Shaping a nanobody against a MOSC domain protein

The starting design is a 116-residue nanobody that sits mainly through its CDR2 on a MOSC domain-containing protein from Dermatophilaceae, spanning a helix, the adjoining strand and the C-terminal stretch.

Target: MSEQAQGPVVVTVAIYPTKGEAGQTLDAADIEAQGLAGDRRKKRPVHLVGAGETPETTRANLFLDLTDDQLGALLEHTVRVGDAALFISERPTGCPGVYAVVAESGRVAVGDHLTILPGSPA

Starting binder: QLQLVESGGGLVQAGGSMRLSCAASGTITNYPMGWHRQAPGKQRELVAKIIISLTAYDDSVKGRFTISRDNTKNTVYLQMNSLKVEDTAVYYCAAAEPGSKGFRYWGQGTQVTVSS

The two are predicted to dock like this:
């Protein structure tokens, strides 16, 4: 229990190289300043969703084992997932989850745990 | 409007322990919660925060302080161990609206004084 790392786990990693086409699930991906390697470029580089979503229901990048309300509680906080750090910046309109910008590049894999980083809250 | 009331502060010798409590007037389950402190002449600073079950700490207190919450009692705790004179401050409980920027709701504070 005490070495339980802590937090929700990444269940699925997905990218969508071509608009309008089926995405690809990956065991792991590199998260770069502009988003996941192999993903098409988007204004919001990373989309995280919670339980109950799949790449077919919401074209998101990181699928986590927590509820959508729990994801929303992370807004304006920086999270670590794998080697990457993500600032949770806003809610999408019209779909579940949260968008993030990349604070530190790094590799993320299925099975990685999410933690929060210290910092001044706004 | 969520109201927060701190308790548990007081005088303690260096090396000692103290537990602060923060009672909320309503459900806090999805509220990000934090403990902040302000020493005389200093800026108020975040000491610890808890969001759901995820916690984070300022480096100066890591390993000595533990934040926790009991959602059934709408209460947040700060267990402070191995206290130092430098921990002397007014400690404030704070809450943020889920999904909004910054901590919006603040208690009136409780004084913690660590004597050598």
């Amino acid at each position: 229990m005490s070495e339980q790392a802590q937090g929700p786990v990444v269940v699925t990693v997905a990218i969508y190289p071509t608009k309008g086409e089926a995405g690809q699930t990956l065991d792991a991906a590199d998260i770069e300043a502009q988003g996941l390697a192999g993903d098409r470029r988007k204004k919001r580089p990373v989309h995280l969703v919670g339980a109950g979503e799949t790449p077919e229901t919401t074209r998101a990048n990181l699928f986590l084992d927590l509820t959508d309300d729990q994801l929303g509680a992370l807004l304006e906080h920086t999270v670590r997932v794998g080697d990457a750090a993500l600032f949770i910046s806003e809610r999408p309109t019209g779909c579940p989850g949260v968008y993030a910008v990349v604070a530190e590049s790094g590799r993320v894999a299925v099975g990685d745990h999410l933690t929060i980083l210290p910092g001044s809250p706004a | 409007q969520l109201q927060l009331v701190e308790s548990g502060g007081g005088l303690v010798q260096a090396g000692g322990s103290m537990r602060l409590s923060c009672a909320a007037s309503g459900t806090i389950t999805n509220y990000p919660m934090g403990w902040h402190r302000q020493a005389p002449g200093k800026q108020r600073e975040l000491v610890a925060k808890i969001i759901i079950s995820l916690t984070a700490y300022d480096d100066s207190v890591k390993g000595r302080f533990t934040i926790s919450r009991d959602n059934t009692k709408n209460t947040v705790y700060l267990q402070m161990n191995s206290l130092k004179v430098e921990d002397t401050a007014v400690y404030y409980c704070a809450a943020a609206e889920p999904g909004s920027k910054g901590f919006r709701y603040w208690g009136q504070g409780t004084q913690v004084t660590v004597s050598s």

Numbering runs sequentially along each chain and follows no antibody scheme. Binder Ile51 nestles among target Ala73, Leu74, His77 and Ile116, while binder Ile52, Leu54 and Ala56 extend this largely hydrophobic patch. Binder Lys49 hydrogen-bonds to the target's His77 and Leu117 backbone. In CDR3, Lys101 leans on target Glu76, and Phe103 meets target Pro121 and Ala122.

All structures, and all verdicts on binding, are computed rather than measured. Each trial makes replacements in the best design so far, called the reference.

Can N30R with Y57W be regarded as beneficial for engaging the target? No, the pair is predicted to be detrimental. Binder Asn30 in CDR1 only grazes target Asp69 and Ala73, and binder Tyr57 only grazes target Pro118. The variant cannot be placed reliably, so its contacts offer no explanation.

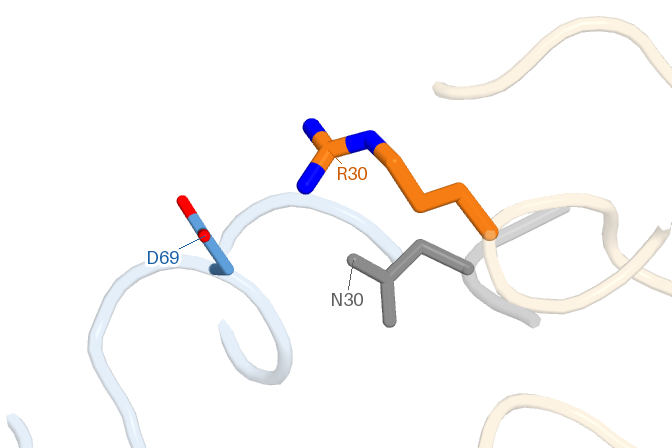
N30R near target Asp69, with the old side chain gray, the new one orange and target residues blue. These views use one predicted model apiece and draw its polar contacts as dashes; the text follows the consensus of the predictions, so the two can differ.

Does I51V strengthen the binder's hold? Yes, predicted binding strengthens greatly, and this variant becomes the reference. Valine touches the same four target residues with one carbon fewer. Binder Lys49 gains a hydrogen bond to the target's Gly119 backbone, while binder Phe103 loses its backbone bond to target Ala122. The smaller side chain may let CDR2 settle more comfortably into a tight space.

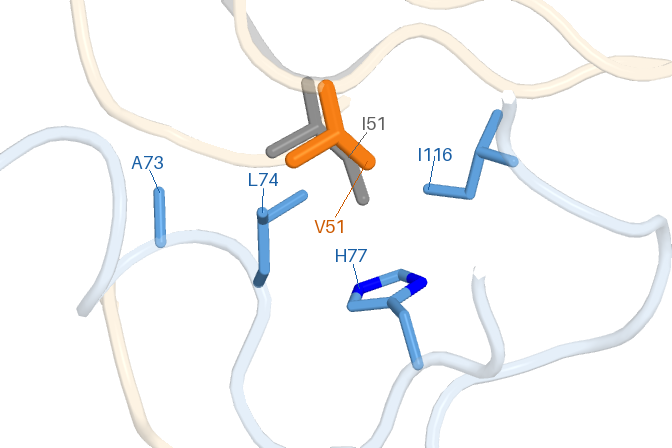
I51V among target Ala73, Leu74, His77 and Ile116.

Which better describes the variant with V51I and A56V: stronger than the reference, or weaker? Much weaker, by prediction. The reference's Ala56 lies against target Ile116 and Pro118, so both replacements add bulk around Ile116. Crowding is plausible, but no dependable binding arrangement emerges, and undoing the previous gain could be enough by itself.

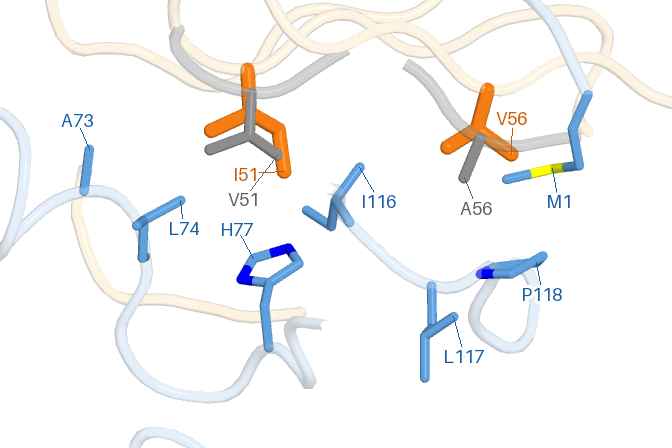
V51I and A56V with target residues including Ala73, His77, Ile116 and Pro118.

If we swap in S100L, does the binder hold on any differently? Yes, it is expected to lose some hold. Ser100 in CDR3 skims target Leu75 and Glu76, and leucine skims only Leu75, so the added hydrophobic surface apparently finds little to cover. Elsewhere, binder Pro32 and Leu46 gain contacts while binder Leu54 leaves target Leu114, a mixed picture that does not settle the cause.

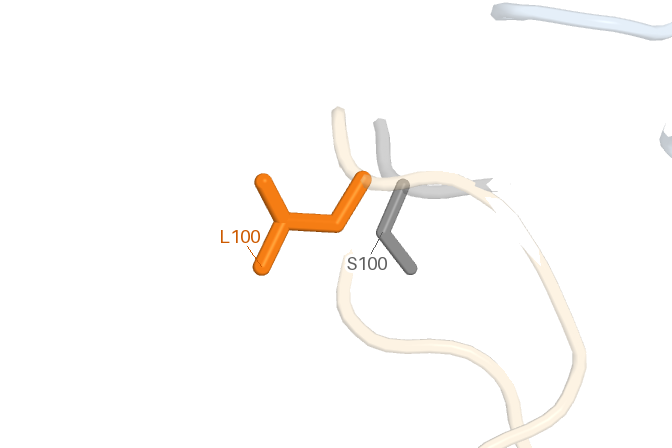
S100L, with no target residue near enough to be drawn.

Is K49F with K101D beneficial for engagement? No, it is computed to be highly detrimental, and the variant finds no trustworthy placement. Phenylalanine cannot supply the hydrogen bonds that binder Lys49 makes to the target's His77 and its Leu117 and Gly119 backbone. Aspartate at binder position 101 could also repel target Glu76. Either replacement might be responsible.

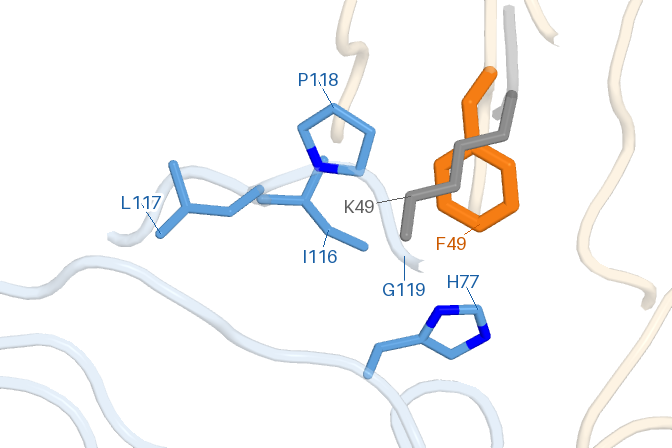
K49F beside target His77 and Ile116 through Gly119.

Do A56S and G99W together strengthen the hold? Yes, modelled binding strengthens, and both enter the reference. Binder Ser56 keeps alanine's contacts. In CDR3, Gly99 hardly reaches the target, whereas Trp99 lies against target Asp68, Gly72, Arg91 and Val98, hydrogen-bonds to Asp69 and forms a backbone-to-backbone bond with Gly72. This new patch around the broad indole ring is the likelier source of the gain, though the trial does not separate the two replacements.

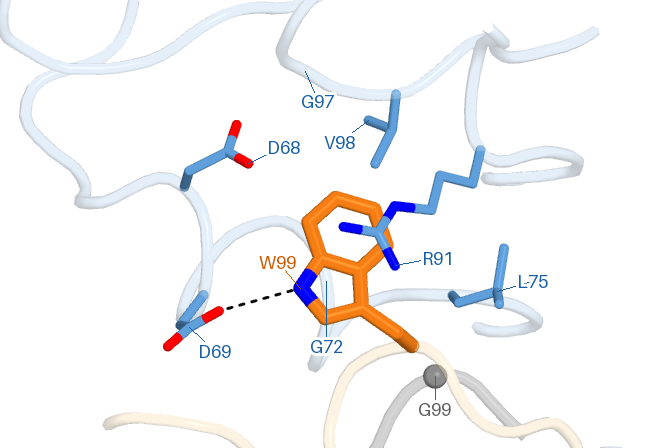
G99W with target residues including Asp68, Asp69, Gly72, Arg91 and Val98.

Is the variant with V51I and W99G a stronger or a weaker binder than the reference? A far weaker one, according to the prediction. Its position on the target is uncertain, but it gives up the tryptophan's ring and returns extra bulk beside target His77 and Ile116. Both probably cost something.

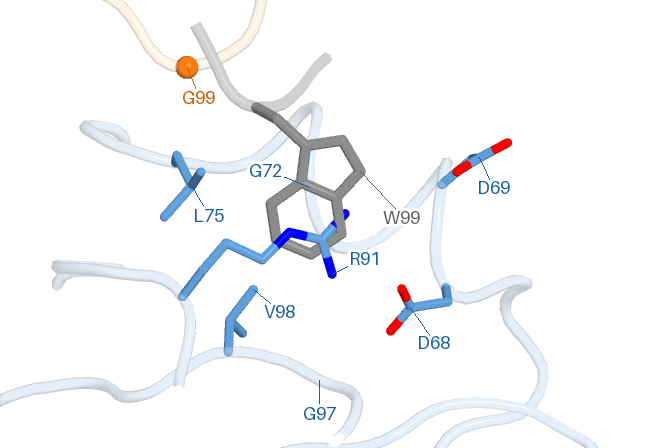
W99G near target Asp68, Asp69, Gly72 and Arg91.

With S56A and S100V swapped in, does the hold change? Yes, the binder is predicted to hold on better, and both replacements are carried forward. Binder position 56 still rests on target Ile116 and Pro118, and position 100 still just brushes target Leu75. Alanine may suit its nonpolar neighbours better than serine does, but the unchanged contacts cannot say which replacement helps.

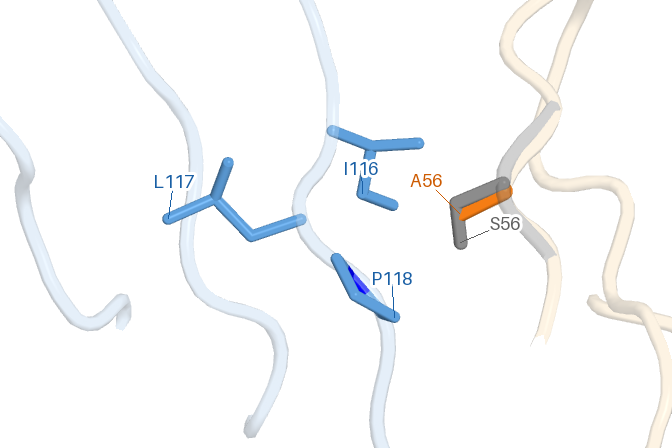
S56A beside target Ile116, Leu117 and Pro118.

Can P32Y with W99E be counted as beneficial? No, the computed effect is strongly detrimental. Binder Pro32 touches target Ala73, whereas tyrosine reaches His77 and Pro121 instead. Binder Glu99 touches target Gly72 and Leu75 and forms a salt bridge with Arg91, but lacks the tryptophan's hydrogen bonds and broad coverage. One charge pair may be poor compensation, especially near two target aspartates, although Tyr32 could share the blame.

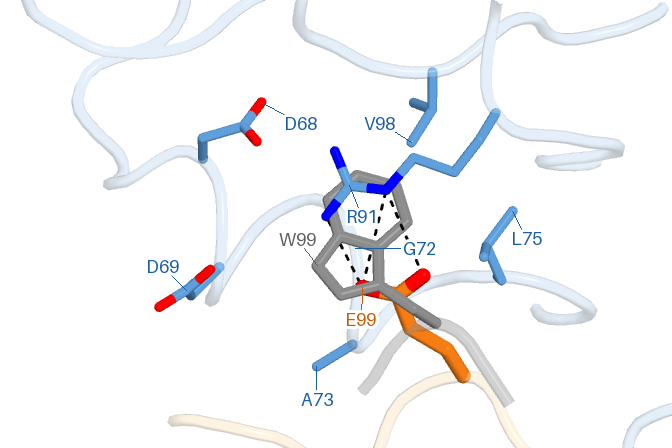
W99E with target residues including Asp68, Asp69, Leu75 and Arg91.

Does W99L tighten the binder's grip? No, predicted binding gets much weaker. Of the tryptophan's target partners, leucine keeps only Gly72, and both hydrogen bonds vanish. This lone replacement suggests that hydrophobicity is not enough here, and that the site rewards a wide, flat side chain that can also donate a hydrogen bond.

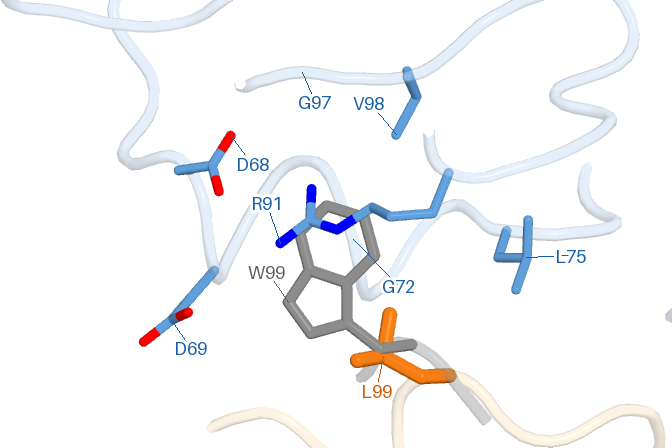
W99L near target Asp69, Gly72, Arg91 and Val98.

Do A56M and G102N make a stronger binder or a weaker one? A much weaker one in the model. Binder Met56 still touches target Ile116 and Pro118, but Asn102 loses the backbone hydrogen bond that binder Gly102 makes with target Glu76. The whole nanobody shifts, and its Leu46 leaves target Gly119 and Ser120. Methionine may be too long, or CDR3 may need glycine's flexibility.

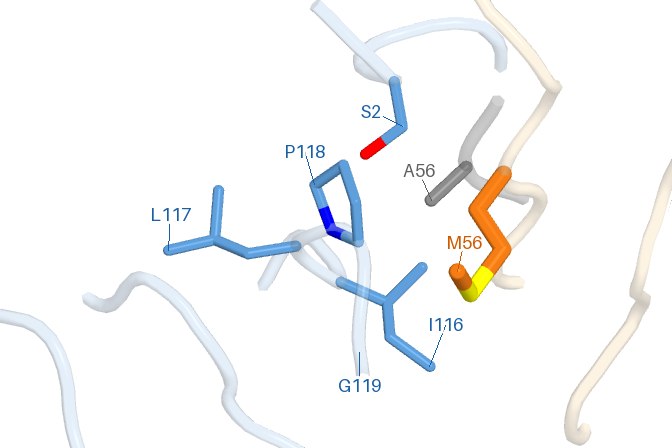
A56M with target Ser2 and Ile116 through Gly119.

If we introduce V51I and F103Y, is the hold any different? Yes, it is predicted to loosen. Both positions keep their partners, with binder Tyr103 resting on target Pro121, but binder Ile52 loses touch with target Leu74. That fits the idea that isoleucine at 51 seats CDR2 less well, though the tyrosine's own effect is unresolved.

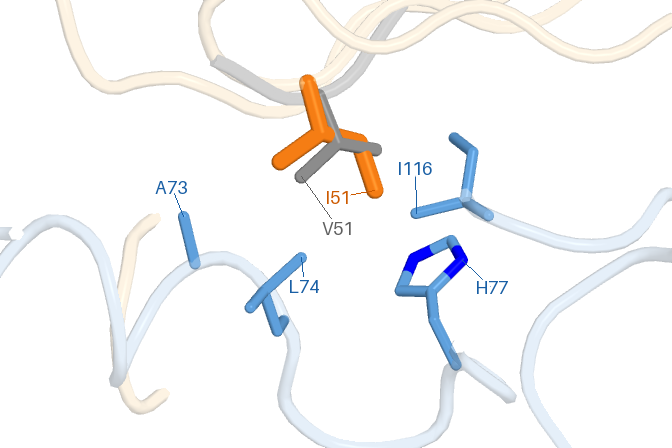
V51I among target Ala73, Leu74, His77 and Ile116.

Can K49S be regarded as beneficial? No, it is predicted to be very detrimental. Binder Lys49 lies along target His77, Ile116 and Pro118 and hydrogen-bonds to both His77 and the C-terminal backbone, whereas serine makes no lasting contact. Binder Leu46 and Phe103 also lose contacts with the target's tail, suggesting that lysine's long reach helps secure that whole segment.

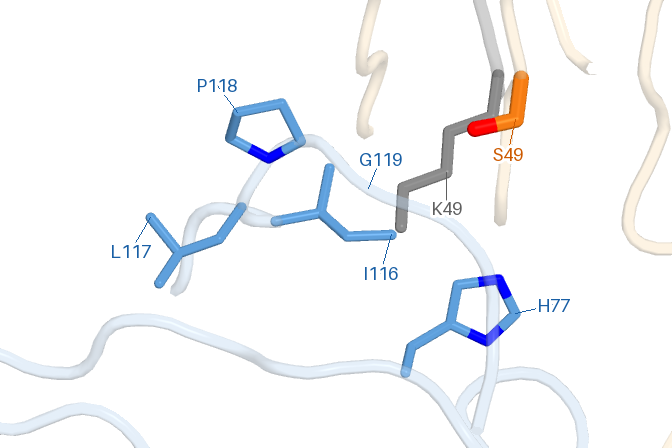
K49S beside target His77 and Ile116 through Gly119.

Does V51I with W99G strengthen binding now that the reference carries Ala56 and Val100? No, computed binding again gets far weaker. Binder Ile51 keeps valine's partners, but Gly99 merely grazes target Gly72, Leu75 and Glu76, and binder Ile52 parts from target Leu66 and Leu74. Both CDR2 and CDR3 appear to suffer.

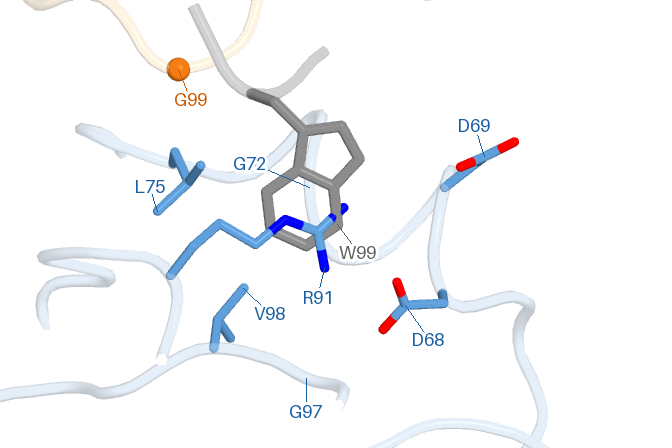
W99G with target residues including Gly72, Leu75, Arg91 and Val98.

Which describes W99G with F103Y: stronger than the reference, or weaker? Much weaker, as modelled. Binder Tyr103 adds a contact with target Ser120, but the tryptophan's patch is gone, and binder Pro32 and Pro98 both leave target Ala73. The extra contact at the tail seems unable to make up for these losses.

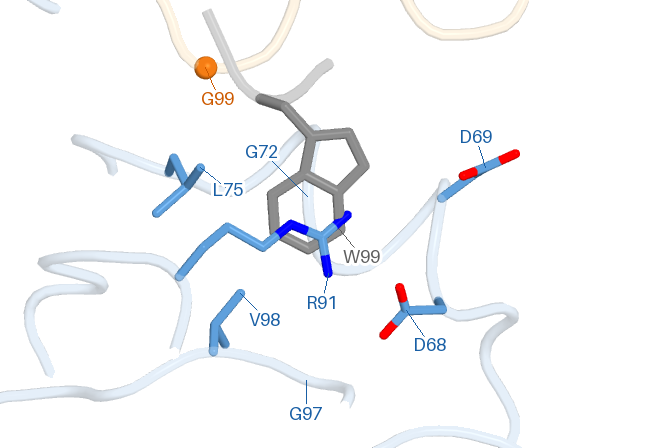
W99G beside target Asp68, Gly72, Leu75 and Val98.

If we swap in W99G alone, does the binder hold on differently? Yes, it is expected to lose much of its hold. Glycine only brushes target Gly72 and Leu75, and binder Leu46, Ile52 and Pro98 shed contacts too. With no second replacement involved, the loss traces to removing Trp99, which may also steady the surrounding interface.

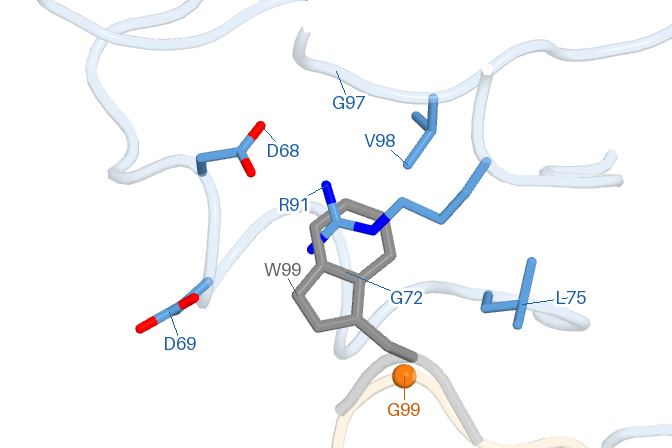
W99G near target Asp69, Gly72, Leu75 and Arg91.

The best design overall is the reference established by S56A and S100V. It differs from the start by I51V, G99W and S100V, has a confidently modelled interface, and is predicted to bind far better.

Final binder: QLQLVESGGGLVQAGGSMRLSCAASGTITNYPMGWHRQAPGKQRELVAKIVISLTAYDDSVKGRFTISRDNTKNTVYLQMNSLKVEDTAVYYCAAAEPWVKGFRYWGQGTQVTVSS

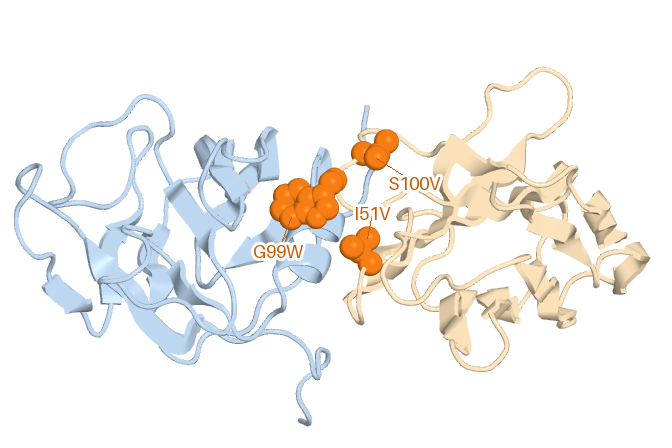
The final complex, with the target pale blue, the binder pale orange and side chains that differ from the start as orange spheres.

For this target, the predictions favor three features in the binder. Tryptophan at 99 covers the surface between the target's helix and Arg91. Lysine at 49 links target His77 to the C-terminal backbone. Valine at 51 suits the space among target Ala73, Leu74, His77 and Ile116 better than isoleucine does, with binder Ile52 and Leu54 continuing the hydrophobic patch.

Less certainly, because the evidence comes from paired replacements, the predictions favor alanine at binder position 56, valine at 100, lysine at 101 and glycine at 102. They argue against shortening Lys49, exchanging Trp99 for a smaller side chain, placing leucine at 100, or adding bulk where CDR2 meets target Ile116.